# Substitutions in a minibinder against TatB

The target is the preprotein translocase subunit TatB from Ligilactobacillus.

Target sequence: MGRTITEADLEEASLKAMNELIQQHQLADKQIAANILKVTKGTTGPSLDDLDQQLEDQQLLLLSMSTHNKNVEQLTEQVQALRKQREQLIQQEIDHDIKRSNLKNIQSFFQTYQGGLTKFDEKLVRLLIEKITIFKSKIEFTFKDGEVITIKA

Starting binder sequence: DEARIEIRLPPGKSSLAAYLAAYEYAVEKAEEDREGEPVLDDRFRKNPDGTWTFRDPGAGIDLTFTLN

Structure prediction before any mutation:
């Protein structure tokens, strides 16, 4: 079983996987540019600024209605709905920012290491690789851009 | 051929060597549990699917494995 894999074996496999990623990039530059465009396509609907403005307006209205002893239940539900929509949009923007940053890191890696890597660098592993899955006869490297490269053990 | 070890590399300082050492420790403890000595280390979780998870956020360790 692959449970007795050594640090050197894992380092060597990581180096091979990163070099295969470089080689694939040299053959498919247009696909990487298209993937960056696909990941960074904007969302539709109101912007975060628009939702913040709507939320502020309705919170002020809610305060005014509460002060004047008006029915606030419907307005409270509207405010809660806007807050939920705002939370969803913020999460979407965080997810897009993370993906964009990961793709930029990988793009910078290709620009820096066009000639390939000759030695293992732990910092590159952490920058580029999301997870490593070790099987009985192979090691699978999942990169942060979604690319998966498999090295036979 | 099922996955034996999954190593997640969160931002942090843990090395591949630290992950292999954690895996050896975690396998030893999971085997003790299978032989009737419950693991009292709260970093361990025995998952419903039969895998084990060892998580140490302070050391930057997050691994999932199977006993075979």
């Amino acid at each position: 079983m692959g449970r007795t894999i050594t640090e050197a074996d894992l380092e060597e496999a990581s180096l091979k996987a990163m070099n295969e990623l470089i080689q694939q990039h040299q053959l498919a530059d247009k696909q990487i540019a298209a993937n960056i465009l696909k990941v960074t396509k904007g969302t539709t609907g109101p912007s975060l600024d628009d939702l913040d403005q709507q939320l502020e307006d309705q919170q002020l209205l809610l305060l005014s209605m509460s002060t004047h002893n008006k029915n606030v239940e419907q307005l409270t539900e509207q405010v809660q709905a806007l807050r939920k929509q705002r939370e969803q949009l913020i999460q979407q923007e965080i997810d897009h920012d993370i993906k964009r940053s990961n793709l930029k890191n990988i793009q910078s890696f290709f620009q820096t290491y066009q000639g390939g890597l000759t030695k293992f660098d732990e910092k590159l592993v952490r920058l580029l690789i999301e997870k490593i899955t070790i099987f009985k006869s192979k090691i699978e490297f999942t990169f942060k851009d979604g690319e998966v490269i498999t090295i036979k053990a | 051929d099922e996955a034996r070890i999954e190593i997640r590399l969160p931002p942090g300082k843990s090395s591949l060597a630290a992950y292999l050492a954690a895996y050896e420790y975690a396998v030893e403890k999971a085997e003790e549990d299978r032989e009737g000595e419950p693991v009292l280390d709260d970093r361990f979780r025995k998952n419903p699917d039969g895998t084990w998870t060892f998580r140490d956020p302070g050391a930057g360790i997050d691994l999932t494995f199977t006993l075979n």

None of these binders has been made or tested, so every structure and binding effect is a prediction.

## 1. Variant Y23L

What is Y23L predicted to do to binding?

Prediction: It impairs binding relative to the template, meaning the best design so far, here the starting binder. Y23, in the binder's first helix, only grazes target R3, yet with leucine the binder has no reliable placement. That faint contact does not explain the loss. The template keeps Y23.

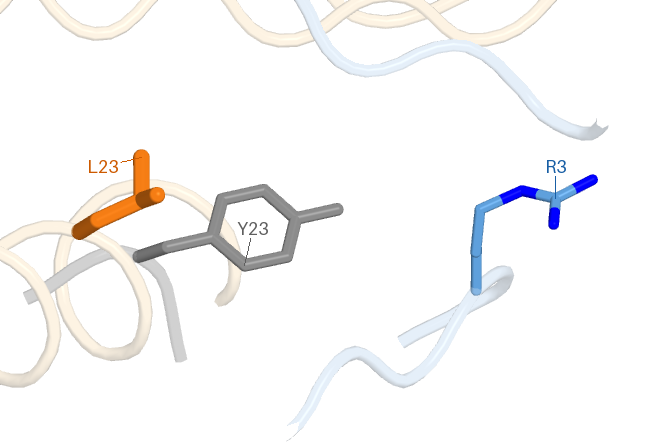
Y23L beside target R3, with the old side chain in gray, the new one in orange and the target in blue. The close-ups each come from a single predicted structure, whose polar contacts are dashed; the discussion ignores those that don't recur across predictions.

## 2. Variant I7T, L9M, L67R

Do I7T, L9M and L67R together strengthen predicted binding?

Prediction: No, binding gets weaker. In the template, I7 and L9 form backbone hydrogen bonds with target I132 and E130 respectively, L9 rests against target I129 and I132, and L67 brushes target R3. The variant's position is uncertain. Disturbed hydrophobic packing around the paired strands is a possible cause, but no single substitution can be blamed, and none is kept.

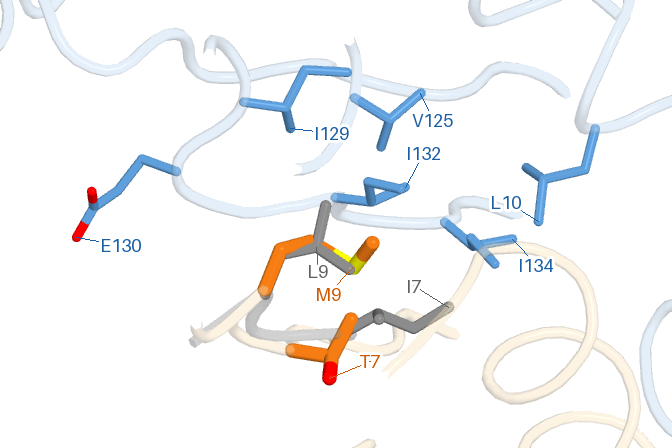
L9M and I7T among target L10, V125, I129, E130, I132 and I134.

## 3. Variant I7Y, R8I, A17Y

Will I7Y, R8I and A17Y let the modelled binder engage the target more strongly?

Prediction: No, less strongly. The template's I7 pairs with the backbone of target I132, its R8 lies against the like-charged target K131, and its A17 meets target E7. No dependable complex emerges for the variant. The bulky tyrosines may crowd the interface, outweighing any relief of charge repulsion. The template stands.

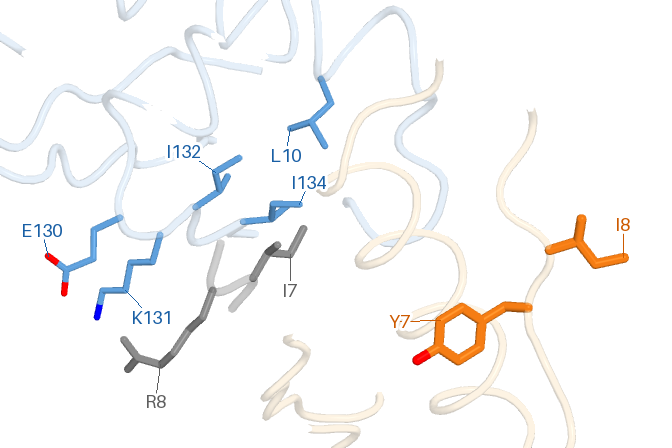
I7Y and R8I, with the variant laid onto the template's pose, near target L10, E130, K131, I132 and I134.

## 4. Variant A3L, I5N, A17P

How do A3L, I5N and A17P affect the computed thermodynamic favourability of binding?

Prediction: It goes down. Binder A3, I5 and A17 originally lean on target F135, I134 and E7 respectively, whereas the variant cannot be placed with confidence. Asparagine puts a polar group at a hydrophobic contact, and proline can distort a helix, so either might contribute. All three substitutions are dropped.

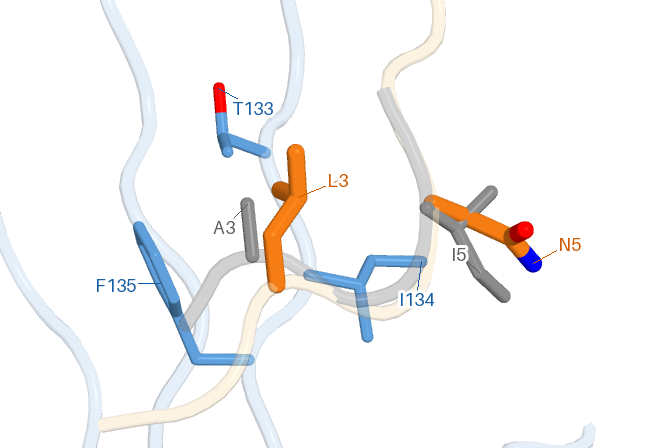
I5N and A3L alongside target T133, I134 and F135.

## 5. Variant L67F

Would you expect L67F to loosen the binder's hold on the target?

Prediction: Yes, it loosens. L67, in a loop near the binder's C-terminus, has only marginal contact with target R3, and phenylalanine leaves the docking uncertain. The contacts offer no clear reason. L67 stays.

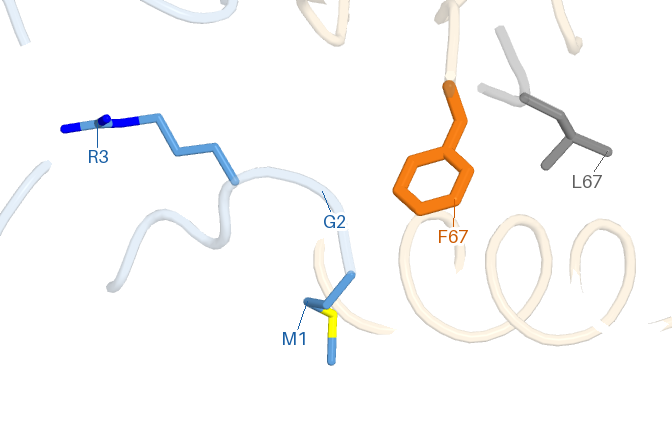
L67F near target M1, G2 and R3.

## 6. Variant L20F

What effect is L20F expected to have on binding?

Prediction: It impairs binding. From the binder's first helix, L20 nestles against target T6, E7 and L10. With phenylalanine, no trustworthy bound arrangement is found. The ring is still hydrophobic, but may be too large or rigid for this spot. The template retains L20.

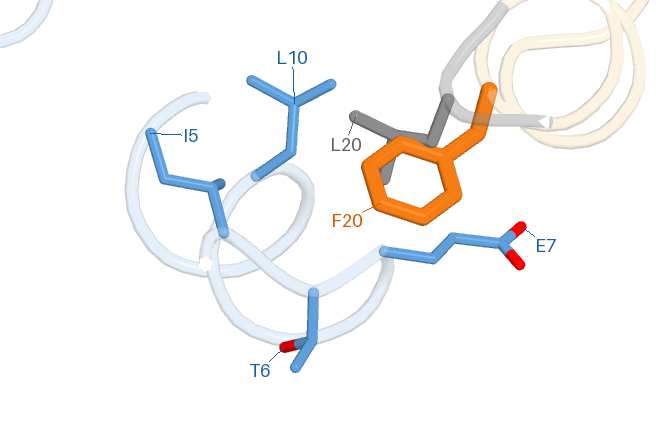
L20F with target I5, T6, E7 and L10.

## 7. Variant S14D

Does S14D strengthen binding in the model?

Prediction: No, binding gets weaker. Binder loop residue S14 hydrogen-bonds to target R126 through both backbone and side chain. Aspartate looks like a natural partner for arginine, yet the variant has no well-defined binding mode. The loop may accommodate a negative charge poorly, although the old contacts do not show why. S14 remains.

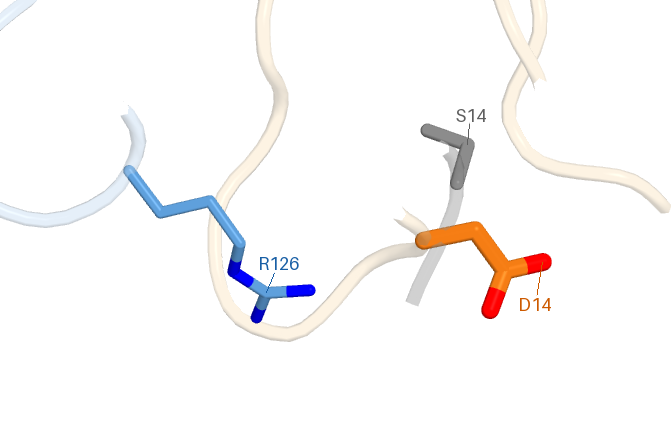
S14D next to target R126.

## 8. Variant L20A

Is L20A predicted to let the binder engage the target more strongly?

Prediction: No, less strongly. Alanine removes most of the side chain that meets target T6, E7 and L10, and the binder's placement becomes unreliable. Since phenylalanine also does worse, this site seems to need something close to leucine's size and shape. L20 is kept again.

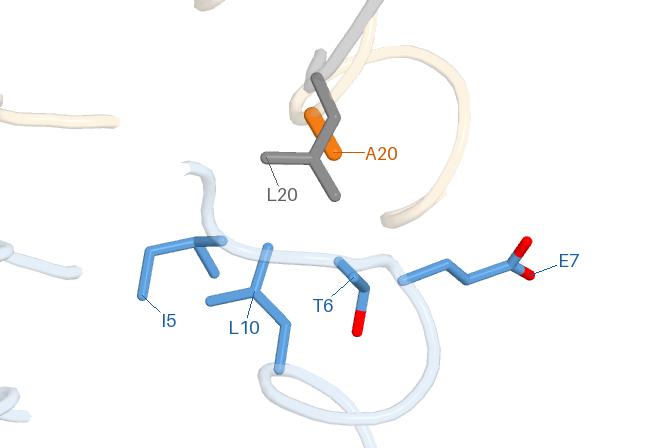
L20A facing target I5, T6, E7 and L10.

## 9. Variant R43Y

How does the predicted favourability of binding respond to R43Y?

Prediction: It is essentially unaffected. Neither arginine nor tyrosine in this binder loop makes lasting contact with the target, which probably explains why exchanging a charge for an aromatic ring matters so little. The substitution is not adopted.

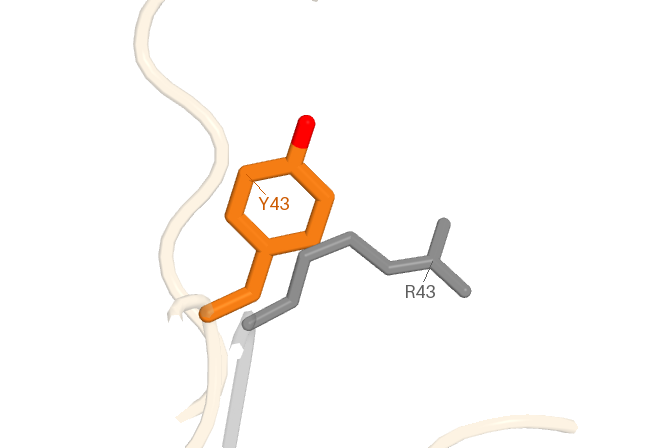
R43Y, with no target residue near enough to be drawn.

## 10. Variant I7M

Would you expect I7M to loosen the binder's grip?

Prediction: No, it tightens it greatly. In the binder's first strand, methionine preserves the backbone hydrogen bonding with target I132 and adds side-chain packing against target L10. Longer and more flexible than the branched isoleucine, it plausibly reaches hydrophobic surface that isoleucine misses, without the bulk of tyrosine. This variant becomes the template.

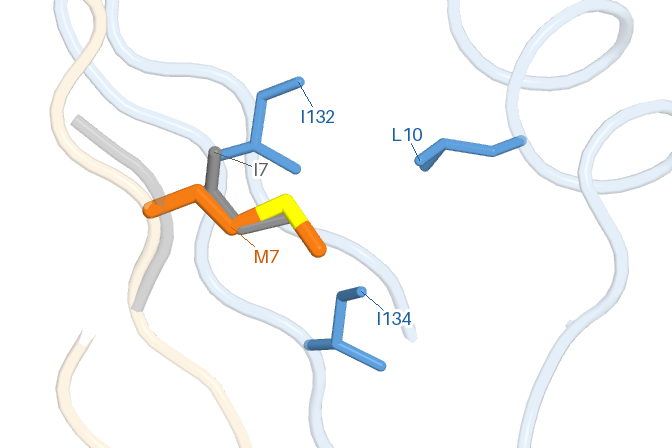
I7M among target L10, I132 and I134.

## 11. Variant A3E

What does A3E do to modelled binding?

Prediction: It leaves binding about the same. Binder A3 sits against target F135, while glutamate only skims target I134, F135 and K136. Elsewhere, binder R4 loses its backbone bond to target I134 and binder E6 its salt bridge to target K131, but new packing appears, including binder M7 against target I134. These changes may cancel out. A3 stays.

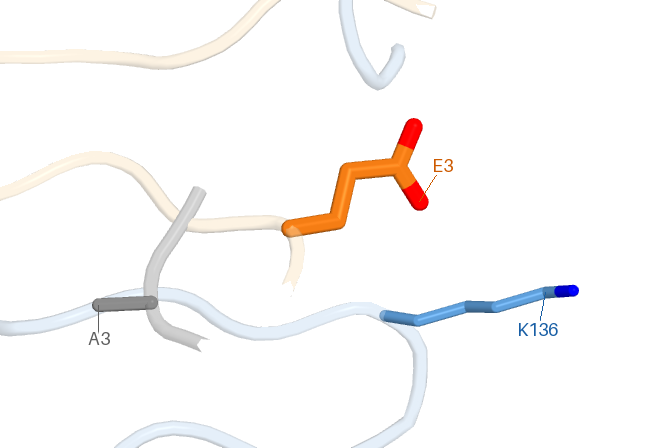
A3E near target K136, with the old binder laid onto the new pose.

## 12. Variant R8K, S14N, A17G

Are R8K, S14N and A17G expected to strengthen binding?

Prediction: No, binding stays about the same. Binder K8 lies against target K131, as R8 does. In this template S14 has only slight contact with target E122 and R126, and asparagine behaves likewise, while glycine at binder position 17 thins the contact with target E7. The set appears tolerated but is not carried forward.

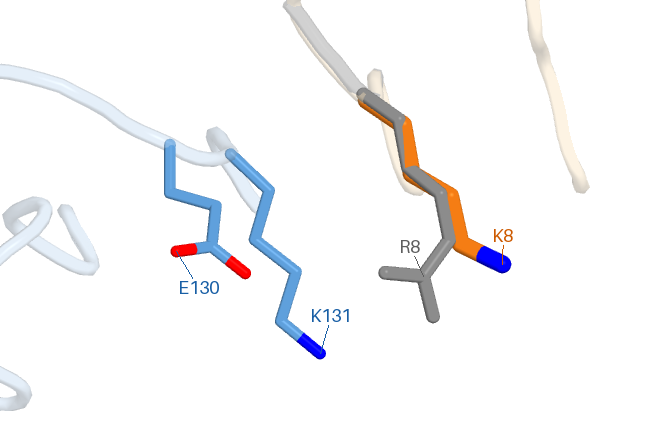
R8K beside target E130 and K131.

## 13. Variant E6A

Will E6A let the binder engage the target more strongly in the model?

Prediction: No, about as strongly. E6, on the binder's first strand, lies along target K131 and forms a salt bridge with it. Alanine gives this up and merely brushes target I132 and T133. The bridge therefore seems dispensable here, as can happen when water competes for the charges. The template keeps E6.

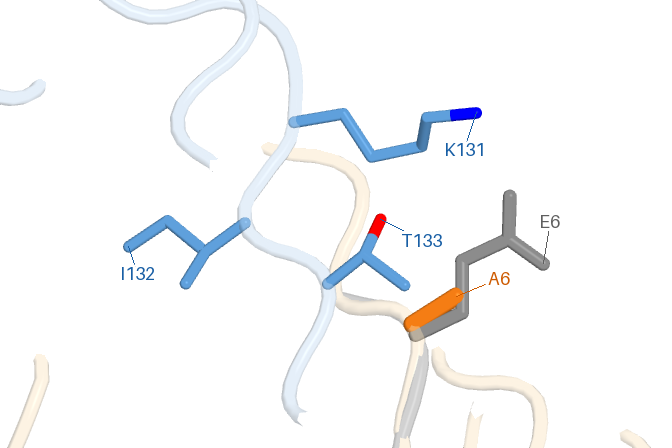
E6A with target K131, I132 and T133.

## 14. Variant I5L, E24R, V27A

How is the computed favourability of binding affected by I5L, E24R and V27A?

Prediction: It goes up sharply. Binder L5 maintains isoleucine's backbone bonding and packing with target I134. In the binder's helix, E24 only grazes target R3, whereas R24 hydrogen-bonds to the backbone of target I5 and forms a salt bridge with target E7. Binder position 27 makes no stable contact before or after. Binder G60 also gains a backbone hydrogen bond to target R126, while binder R8 leaves target K131.

Arginine's reach and positive charge offer an attractive explanation, but this variant cannot separate the three substitutions. All three enter the template.

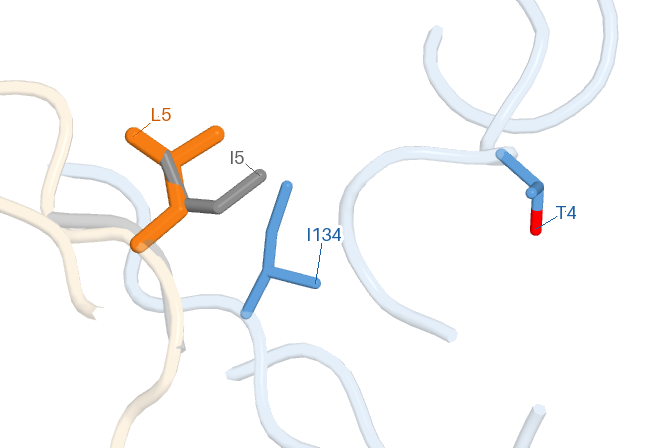
I5L near target T4 and I134.

## 15. Variant E2R, L5I, M7I

Would you expect E2R, L5I and M7I to loosen the binder's hold?

Prediction: Yes, it loosens considerably. Binder position 2 stays at the fringe near target F135, and isoleucine at binder position 5 retains the contacts with target I134. Binder I7 still pairs with target I132 but no longer reaches target L10, and the bond from binder G60 to target R126 disappears. Undoing I7M is a likely cause, given its earlier benefit alone, though the other substitutions may contribute. The template is unchanged.

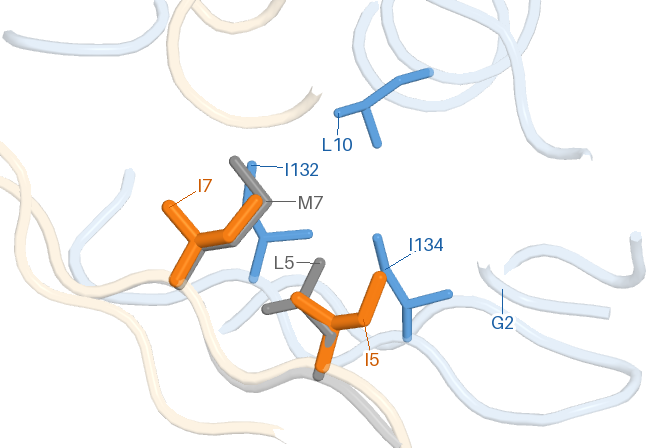
M7I and L5I with target G2, L10, I132 and I134.

## 16. Variant A3R, M7G, S15F

What are A3R, M7G and S15F predicted to do to binding?

Prediction: They impair it severely. Binder R3 loses alanine's contact with target F135, and binder G7 loses methionine's with target L10 and I132. The binder shifts: its R4 unpairs from target I134, and its T64 now pairs with target I132. Binder F15 spreads over target E122, V125 and R126, where serine meets only E122, but this apparently cannot offset the disrupted first strand. None of the substitutions is kept.

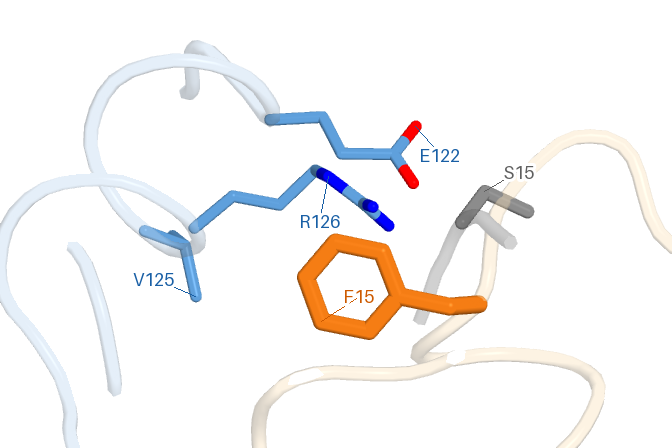
S15F beside target E122, V125 and R126.

## 17. Variant A27V

Does A27V strengthen predicted binding?

Prediction: No, binding gets weaker. Neither residue at this helix position touches the target consistently, yet restoring valine costs the salt bridge from binder R24 to target E7 and the bond from binder G60 to target R126. This reversal shows that alanine contributes to the template's predicted advantage, perhaps because its small side chain lets the helix settle differently within the binder. A27 stays.

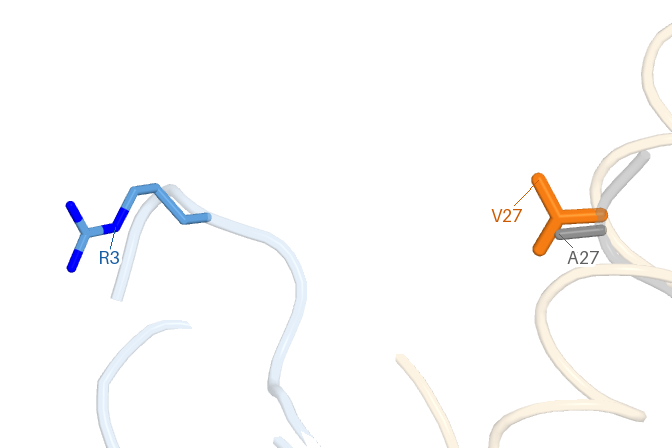
A27V with target R3.

## 18. Variant S15A

Is S15A expected to let the binder engage the target more strongly?

Prediction: No, far less strongly. S15 lies just before the binder's first helix and rests against target E122. With alanine, the complex is no longer reliably defined. Serine in such a position often caps a helix with its hydroxyl, so a structural role is possible, but the contact alone does not explain so large a loss. S15 is retained.

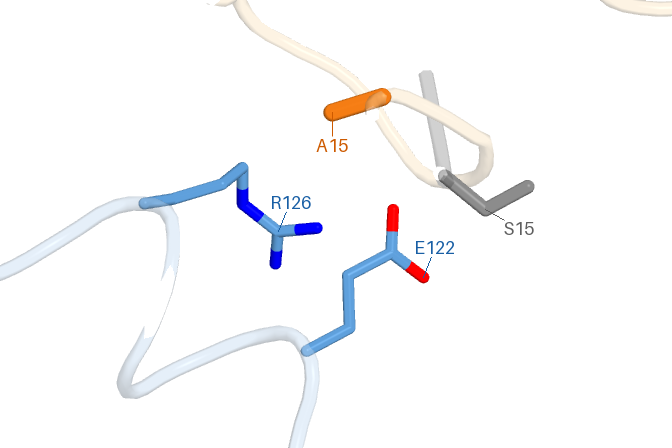
S15A near target E122 and R126.

## 19. Variant E6R

How does E6R affect the modelled thermodynamic favourability of binding?

Prediction: It goes down steeply. Arginine loses the salt bridge to target K131 and finds no lasting partner. Hydrogen bonds from binder D1 to target S137 and from binder P10 to target R126 also vanish. Because alanine is tolerated here in an earlier template, repulsion from target K131 or added bulk is a likelier cause than the missing bridge alone. The template keeps E6.

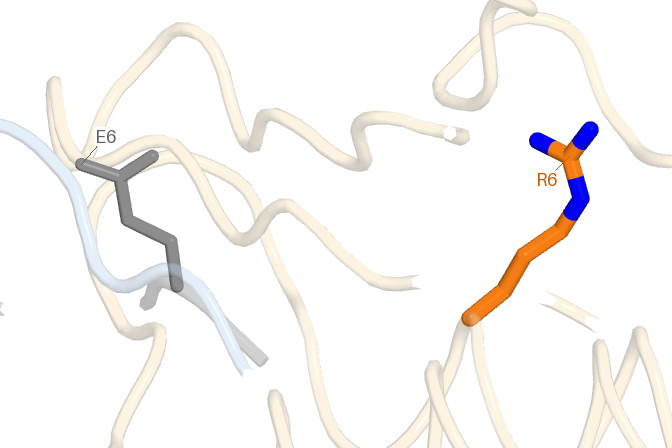
E6R, with the old binder laid onto the new pose and no target residue near enough to be drawn.

## What does this target want from a binder?

The best design overall is variant 14, which carries I5L, I7M, E24R and V27A. It is predicted to bind far better than the starting binder, with a confidently modelled interface.

Final binder sequence: DEARLEMRLPPGKSSLAAYLAAYRYAAEKAEEDREGEPVLDDRFRKNPDGTWTFRDPGAGIDLTFTLN

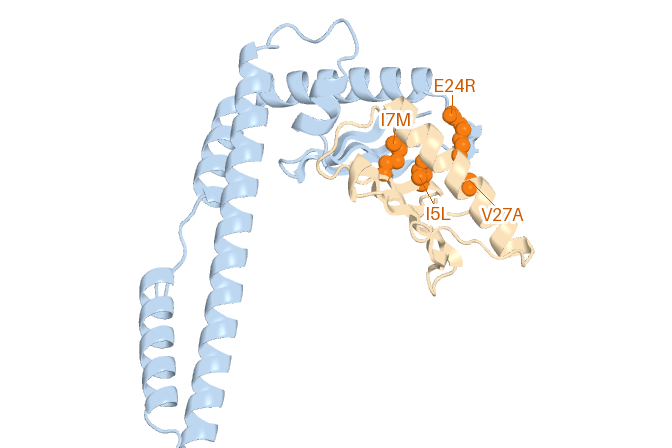
The whole final complex, with the target in pale blue, the binder in pale orange and side chains that differ from the start as orange spheres.

The predictions favor a binder strand and adjoining loop that pair, backbone to backbone, with target E130, I132 and I134. Hydrophobic side chains support this pairing: binder L5 against target I134, binder L9 against target I129 and I132, and especially the flexible binder M7, which reaches target L10. At binder position 6, opposite target K131, they favor glutamate or alanine over arginine.

Along the binder's helix, they favor leucines at positions 16 and 20 around target L10, with serine just ahead at position 15. Alanine is preferred to valine at position 27 despite making no steady contact. Binder R24 complements target E7, although its benefit is never isolated.

The predictions argue against phenylalanine or alanine at binder position 20, aspartate at 14 and alanine at 15. They also disfavor Y23L and L67F in the starting binder, so a residue with little target contact is not necessarily free to change.